# Fitting a minibinder to a methionine sulfoxide reductase

A surface that mixes aromatic rings with charged and polar groups poses a chemical problem: a binder has to cover the rings without leaving buried polar atoms short of partners. The site on this target, a peptide-methionine (S)-S-oxide reductase from Bacteroidota, presented such a mixture to a helical minibinder of 70 residues.

Target sequence: MKKIGFGGGCHWCTEAIFQALHGVELVEQGWISSVSPYDTFSEAVIVHFTKDINLEVLIEVHLLTHSSASAHSMRDKYRSAVYYFDDNDKAVIESVIGKLALENDTSYITQVLPFVDFRLNSENYLNYYKKDKHKPFCLTNINPKLTAIRKKFGQQVRTDF

Starting binder: RTERERQREYRRQFRELLRYALENSDTEEMRKVAAVIREFLSMDMDADMLEMPLMTVIAMIRKAVEAQNQ

Predicted starting complex, target first:
């Protein structure tokens, strides 16, 4: 089982997006820090995944579901990043982002950063979408993203989510 | 500042943003903003948890305004 971190949107949204994917076994919602100058904690998730989902798909889902080409992702609280736990993954992740940039004719501002530390959110805030899918935030900020990934990734998205 | 003072300040800002969204609720996007603010105001969140919801609402408003100006 492998791990990868994702930041760039609200971690309630990011949690729900990855929980919806086949091959994702656990999503830890919280904050990630990296090396200077990115050593402040920023909203993120850690995704634990099996061979039933490719790293490339995880990265593409992330880029599709947050403002990955917009300057407002420069906010320290919502840093647009993919965090690697294994140094050998850095070049692979960079290559995937570069490939997707060409395919989608866009310039992603998403950074590829080493994982340094993680802070789990309080139980009261975990599984925000699963606990009540009908909250206004879920309807306005999560459901459109789930619709987008169902359209593009069909079979990779759980039917019961 | 104390935890409660920070909490009160964030909730005050949410109320100001709610007033703004309601005054500009002729669009669906601003009506959605108002609903989200009401959701967050109904929750008993500590100050550390209110900062990111506040930033989220501000971002939603900016996007709604930018879309209207296009």
């Amino acid at each position: 089982m492998k791990k990868i971190g994702f930041g760039g949107g609200c971690h309630w949204c990011t949690e729900a997006i990855f929980q919806a994917l086949h091959g994702v076994e656990l999503v830890e919602q919280g904050w990630i820090s990296s090396v200077s100058p990115y050593d402040t904690f920023s909203e993120a998730v850690i995704v634990h995944f099996t061979k039933d989902i490719n790293l490339e798909v995880l990265i593409e889902v992330h880029l599709l579901t947050h403002s990955s080409a917009s300057a407002h992702s420069m906010r320290d609280k919502y840093r647009s990043a993919v965090y690697y736990f294994d140094d050998n993954d850095k070049a692979v992740i960079e290559s995937v982002i570069g490939k997707l940039a060409l395919e989608n004719d866009t310039s992603y501002i998403t950074q590829v950063l080493p994982f340094v530390d993680f802070r789990l959110n309080s139980e009261n805030y975990l599984n925000y979408y699963k606990k009540d899918k009908h909250k206004p935030f879920c309807l306005t900020n999560i459901n459109p993203k789930l619709t987008a990934i169902r359209k593009k990734f069909g079979q990779q998205v759980r039917t019961d989510f | 500042r104390t935890e409660r003072e920070r909490q009160r300040e964030y909730r005050r800002q949410f109320r100001e943003l709610l007033r703004y969204a309601l005054e500009n609720s002729d669009t669906e996007e601003m009506r959605k903003v108002a609903a989200v603010i009401r959701e967050f105001l109904s929750m008993d969140m500590d100050a550390d948890m209110l900062e990111m919801p506040l930033m989220t609402v501000i971002a939603m408003i900016r996007k709604a305004v930018e879309a209207q100006n296009q």

Each round made one change to the current lead, the best design at that point, and was compared with it. Every gain, loss and neutral effect here is a computational estimate, as is every structure.

## Round 1: Met55 to Arg

Changing Met55 to Arg in the binder's third helix was predicted to be neutral. Methionine had rested against the target's Arg75 and Tyr78, whereas arginine kept only Tyr78. Its long carbon stem probably stood in for methionine well enough. The starting design remained the current lead.

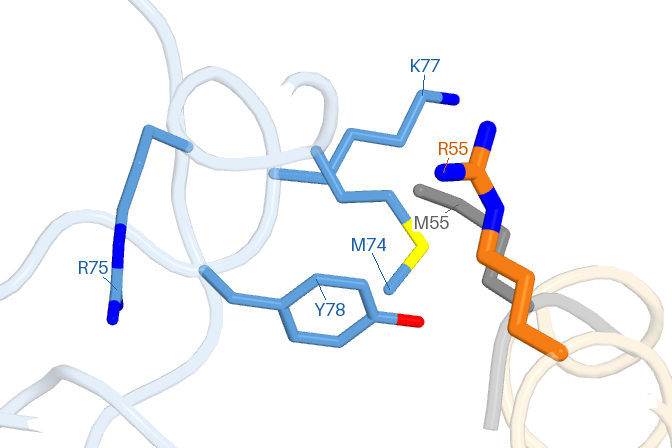
Met55 to Arg, with the old side chain gray, the new one orange, and target Met74, Arg75, Lys77 and Tyr78 blue. Throughout, dashed lines are the polar contacts of just the one model drawn; the description keeps to bonds found in a majority of the models.

## Round 2: Phe40 to Tyr

Phe40 to Tyr, in the second helix, was strongly disfavored by the calculation and was dropped. Phenylalanine had lain against the target's Trp12 and Phe137, and the variant could not be placed reliably. The added hydroxyl may have found neither room nor a partner among those rings.

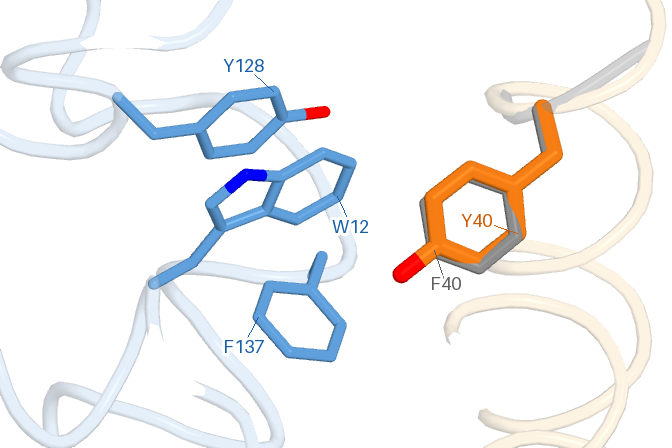
Phe40 to Tyr, overlaid on the earlier pose, with target Trp12, Tyr128 and Phe137.

## Round 3: Ala35 to Gln

Ala35 to Gln, also in the second helix, ranked far lower than the current lead. The alanine methyl had met the target's Pro136, but with glutamine the binding geometry became uncertain. A longer side chain plausibly crowded this close approach.

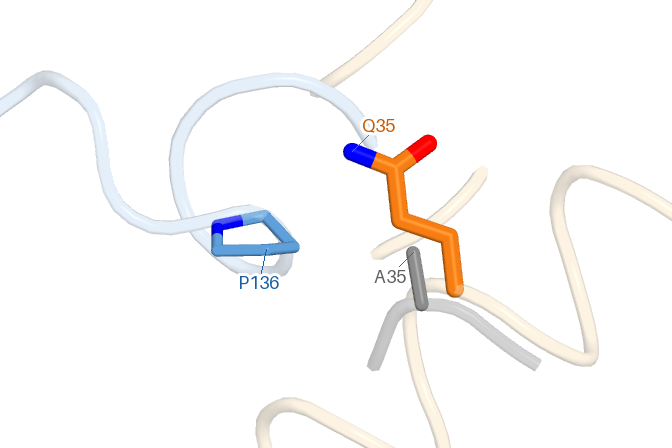
Ala35 to Gln, overlaid on the earlier pose, with target Pro136.

## Round 4: Glu39 to Ile

The second-helix change Glu39 to Ile was predicted to be severely damaging. Glutamate had hydrogen-bonded to the target's Tyr128 and the backbone of Phe137 while lying along Lys135, Pro136 and Phe137. An isoleucine side chain can form neither bond, which may explain why no dependable complex emerged.

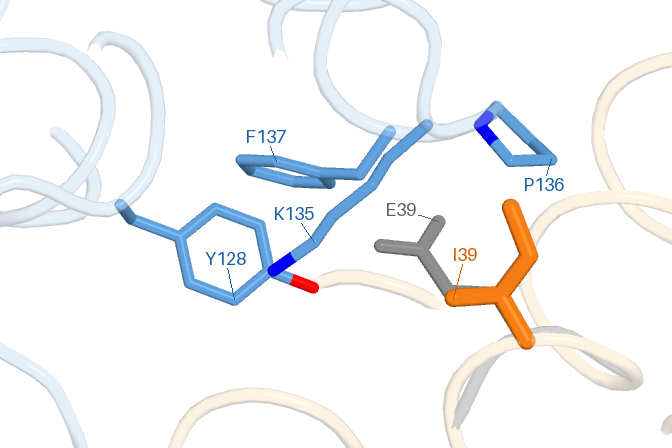
Glu39 to Ile, overlaid on the earlier pose, with target Tyr128, Lys135, Pro136 and Phe137.

## Round 5: Met45 to Trp

Met45 to Trp, in the loop between the second and third helices, came out far behind in the prediction. Methionine had leaned on the target's Tyr125, and the variant's placement was unresolved. A broad, rigid indole perhaps could not follow the path of the flexible chain.

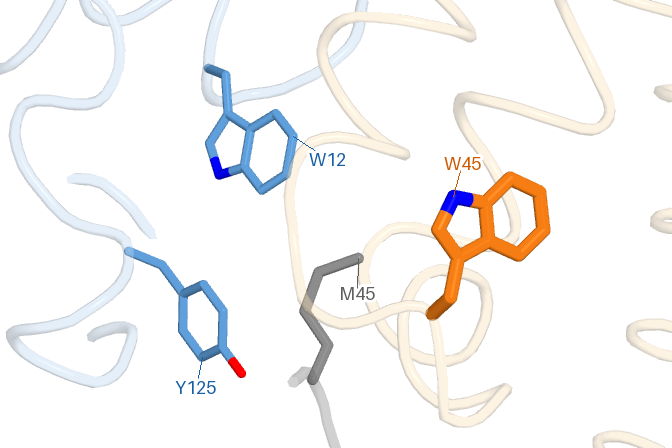
Met45 to Trp, overlaid on the earlier pose, with target Trp12 and Tyr125.

## Round 6: Thr56 to Pro

In the third helix, Thr56 to Pro was predicted to be highly deleterious. Threonine had contacted the target's Phe137, whereas proline only grazed Asn141. The binder shifted, and its Met43 lost contact with target Tyr128. Proline lacks the amide hydrogen used in helical bonding, so it may have distorted the helix.

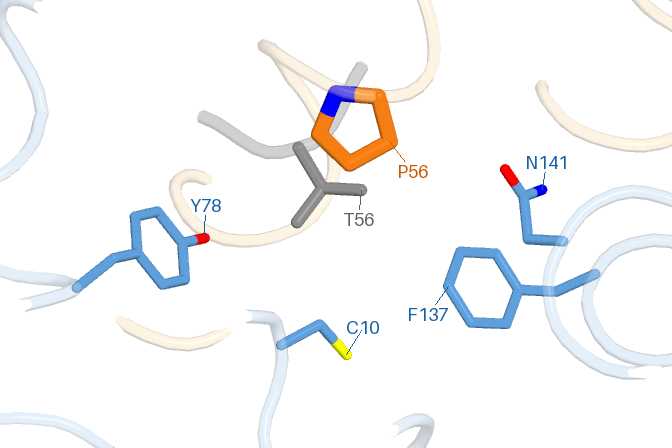
Thr56 to Pro, with target Cys10, Tyr78, Phe137 and Asn141.

## Round 7: Val36 to Thr

The calculation strongly disfavored Val36 to Thr in the second helix. Valine had nestled against the target's Pro136 and Phe137, and the variant had no trustworthy placement. Threonine has nearly the same shape, so the likely cost was putting a hydroxyl where a methyl had met nonpolar rings.

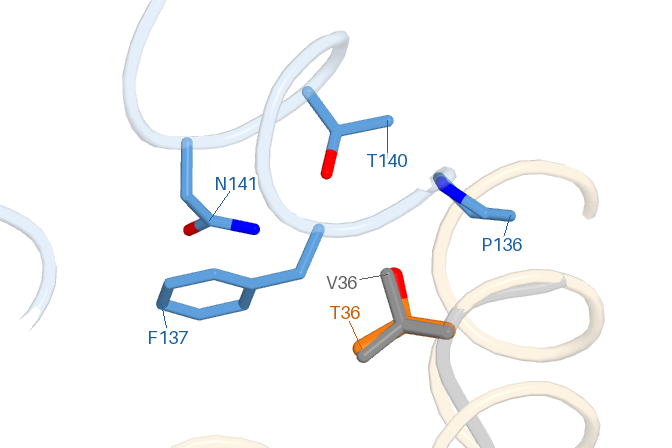
Val36 to Thr, overlaid on the earlier pose, with target Pro136, Phe137, Thr140 and Asn141.

## Round 8: Met55 to Gly

With Met55 changed to Gly, the design ranked far lower. No side chain remained to reach the target's Arg75 or Tyr78, and the complex was poorly defined. Since arginine had been tolerated, this position seemed to need reach toward Tyr78, support for the helix, or both, and glycine offers neither.

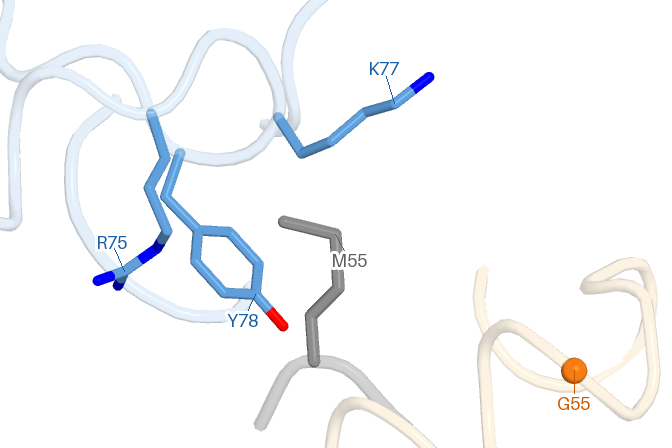
Met55 to Gly, overlaid on the earlier pose, with target Arg75, Lys77 and Tyr78.

## Round 9: Phe40 to Leu

Phe40 to Leu came out behind in the prediction, though less severely than tyrosine had. Leucine kept the contact with the target's Trp12 but lost Phe137. Together, the two variants suggested a need for a wholly nonpolar side chain large enough to span both rings.

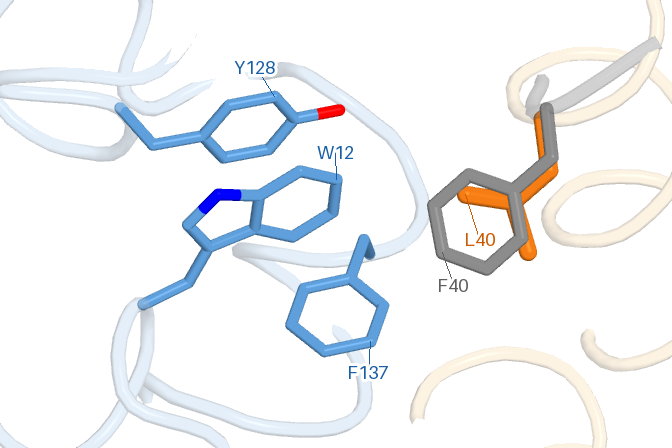
Phe40 to Leu, with target Trp12, Tyr128 and Phe137.

## Round 10: Met60 to Tyr

Met60 to Tyr, in the third helix, was predicted to be very damaging. Methionine had only brushed the target's Thr140 and Asn141, yet the variant could not be positioned with confidence. Such faint contacts did not explain so large a loss.

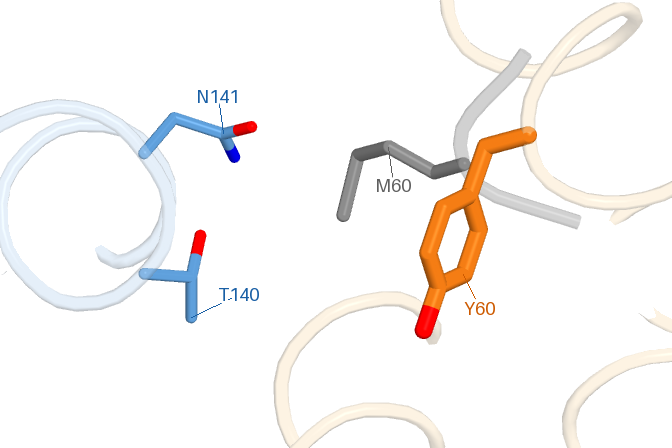
Met60 to Tyr, overlaid on the earlier pose, with target Thr140 and Asn141.

## Round 11: Glu39 to Gln

Glu39 to Gln was heavily disfavored by the calculation. The arrangement bonded to the target's Tyr128 and Phe137 backbone gave way to an uncertain one. Glutamine preserves length but trades a charged pair of accepting oxygens for a neutral amide, suggesting that the carboxylate itself mattered.

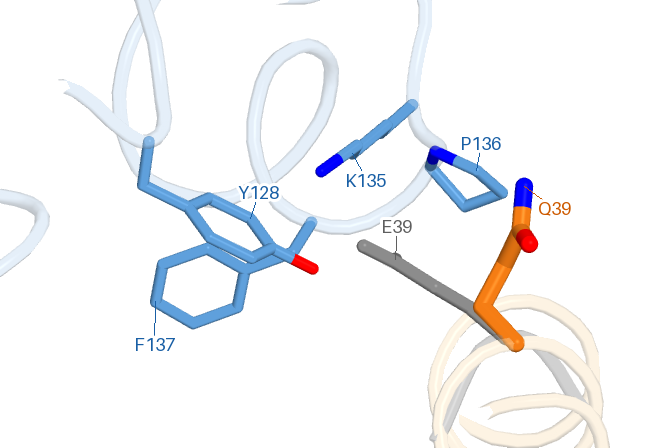
Glu39 to Gln, overlaid on the earlier pose, with target Tyr128, Lys135, Pro136 and Phe137.

## Round 12: Glu39 to Tyr

Glu39 to Tyr ranked far lower, leaving the starting design as the current lead. No reliable geometry replaced glutamate's contacts with target Tyr128 and the stretch from Lys135 to Phe137. Aliphatic, amide and aromatic replacements had all fared badly, consistent with a need for the acidic group.

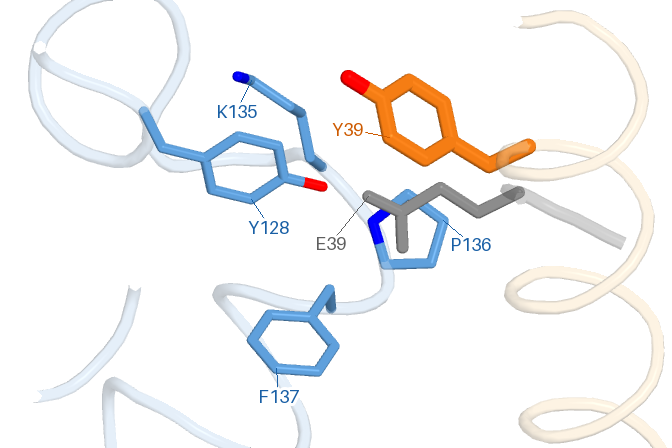
Glu39 to Tyr, with target Tyr128, Lys135, Pro136 and Phe137.

## Round 13: Ala59 to Asp

Ala59 to Asp, in the third helix, was predicted to be strongly beneficial, and this variant became the current lead. Neither residue touched the target consistently, so direct contacts did not explain the gain.

Elsewhere, binder Met43 gained contact with target Trp12, and binder Asp46 formed a backbone hydrogen bond to target Tyr125. Binder Met49 lost target Asn121, and binder Arg6 came near the similarly charged target Lys77. The aspartate may have acted indirectly, by altering the binder's charge balance or how its helices settled.

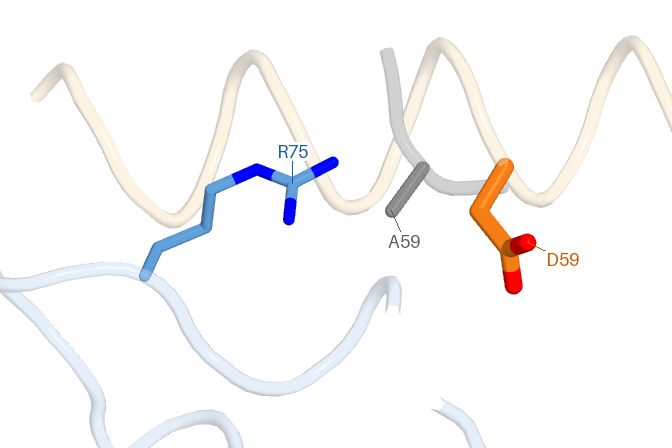
Ala59 to Asp, with target Arg75.

## Round 14: Met45 to Leu

Made on the design carrying Asp59, Met45 to Leu was predicted to be highly deleterious and was discarded. The loop methionine had by then reached both Trp12 and Tyr125 of the target, but leucine held neither steadily. The binder moved, separating its Val36 from target Phe137 and its Met49 from target His11. As with tryptophan, hydrophobicity apparently could not replace a slender, unbranched shape.

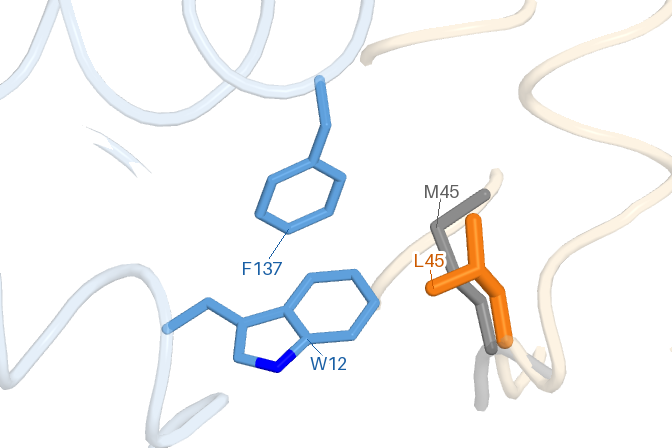
Met45 to Leu, with the old binder overlaid on the new pose, beside target Trp12 and Phe137.

## Round 15: Ala35 to Thr

Ala35 to Thr came out far behind the current lead in the prediction. Alanine had still sat against the target's Pro136, whereas the variant found no convincing placement. Both threonine and glutamine add bulk and polarity, so this spot probably suited a plain methyl group.

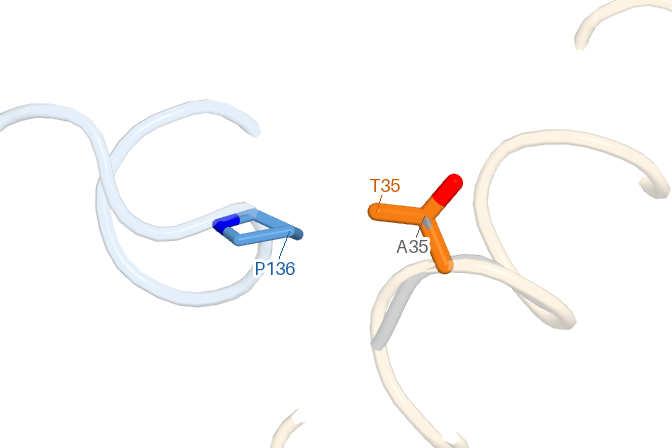
Ala35 to Thr, overlaid on the earlier pose, with target Pro136.

## Round 16: Val36 to Met

Changing Val36 to Met made the design rank far lower. Methionine retained the target's Pro136 and Phe137 and added Thr140. However, binder Lys32, Glu39 and Met52 lost their packing against target Thr140, Phe137 and Glu43, respectively. The longer chain seemed to gain its contact at the expense of others, so size as well as polarity appeared to matter here.

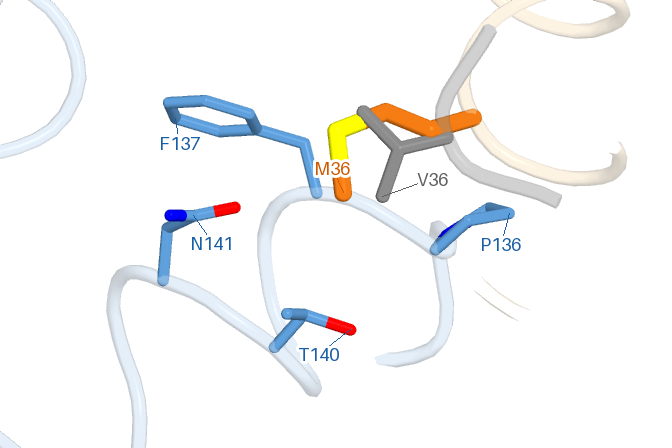
Val36 to Met, with target Pro136, Phe137, Thr140 and Asn141.

## Round 17: Pro53 to Leu

Pro53 to Leu, in the third helix, was predicted to be advantageous and joined Asp59 in the current lead. Proline had made no lasting target contact, while leucine reached the target's Trp12. Binder Asp46 and Met60 also settled against target Tyr125 and Asn141, respectively. In exchange, binder Met45 lost target Trp12, Met49 lost target His11, and Met52 lost target Gly9.

Leucine's nonpolar branches suit an indole surface, and removing proline may also have eased strain in the helix. This one change could not separate the two effects.

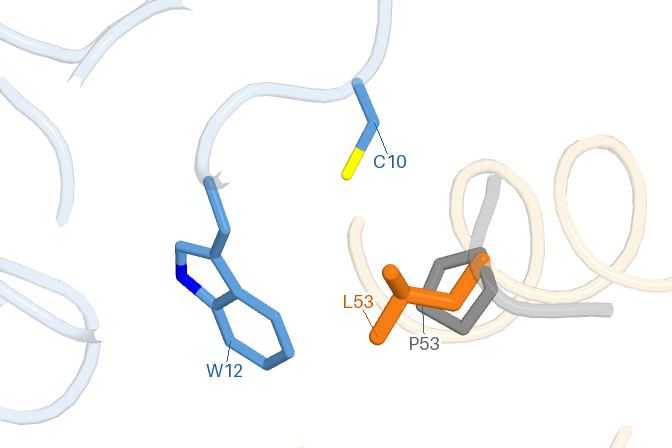
Pro53 to Leu, with target Cys10 and Trp12.

## Round 18: Met45 to Phe

Met45 to Phe was disfavored by the calculation and was not kept. Methionine had contacted the target's Tyr125, and phenylalanine added Trp12. Yet binder Met43 lost Trp12, and binder Asp46 lost a hydrogen bond to Tyr125. The ring probably disturbed its loop neighbors, again pointing to the value of a flexible chain here.

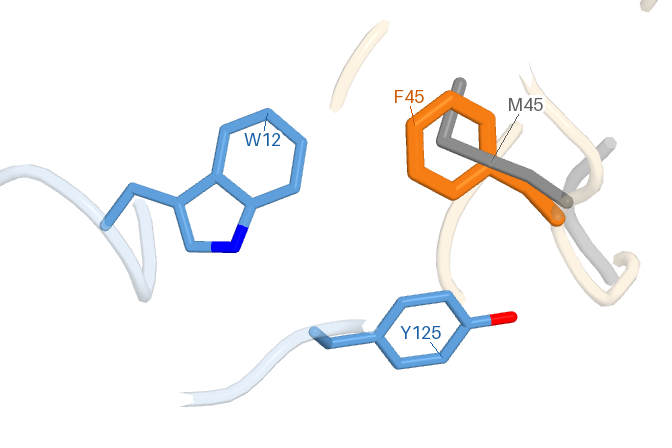
Met45 to Phe, with target Trp12 and Tyr125.

## The resulting design

The best design overall came from round 17 and carried Ala59 to Asp and Pro53 to Leu. It ranked far higher than the starting binder, and its interface was predicted with confidence.

Final binder: RTERERQREYRRQFRELLRYALENSDTEEMRKVAAVIREFLSMDMDADMLEMLLMTVIDMIRKAVEAQNQ

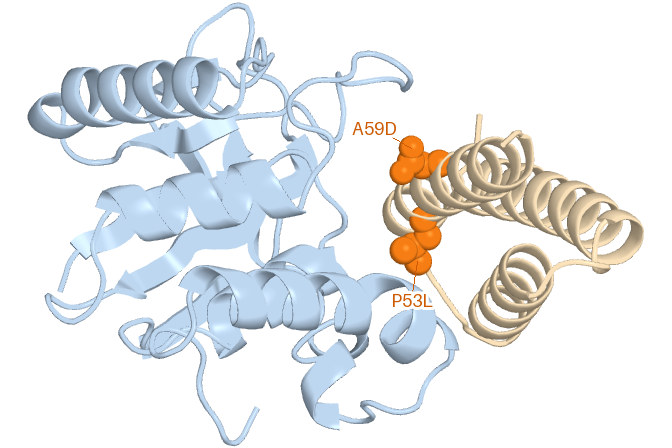
The final complex, with the target pale blue, the binder pale orange, and side chains that differ from the start as orange spheres.

## What this target wanted from a binder

The predictions favored a closely fitted second helix: a small Ala35 against target Pro136, a compact nonpolar Val36 against Pro136 and Phe137, and Phe40 spanning target Trp12 and Phe137. They also favored the carboxylate of Glu39, bonded to target Tyr128 and the Phe137 backbone.

Further along the binder, they preferred flexible Met45 beside target Tyr125, leucine at position 53 against target Trp12, and a long side chain, methionine or arginine, at position 55 against target Tyr78. Aspartate at position 59 was strongly favored despite lacking a steady contact.

The calculations argued against added bulk or polarity at binder positions 35 and 36, a hydroxyl or a smaller side chain at 40, loss of the acid at 39, and branched or aromatic replacements at 45. They likewise disfavored glycine at 55, proline at 56 and tyrosine at 60.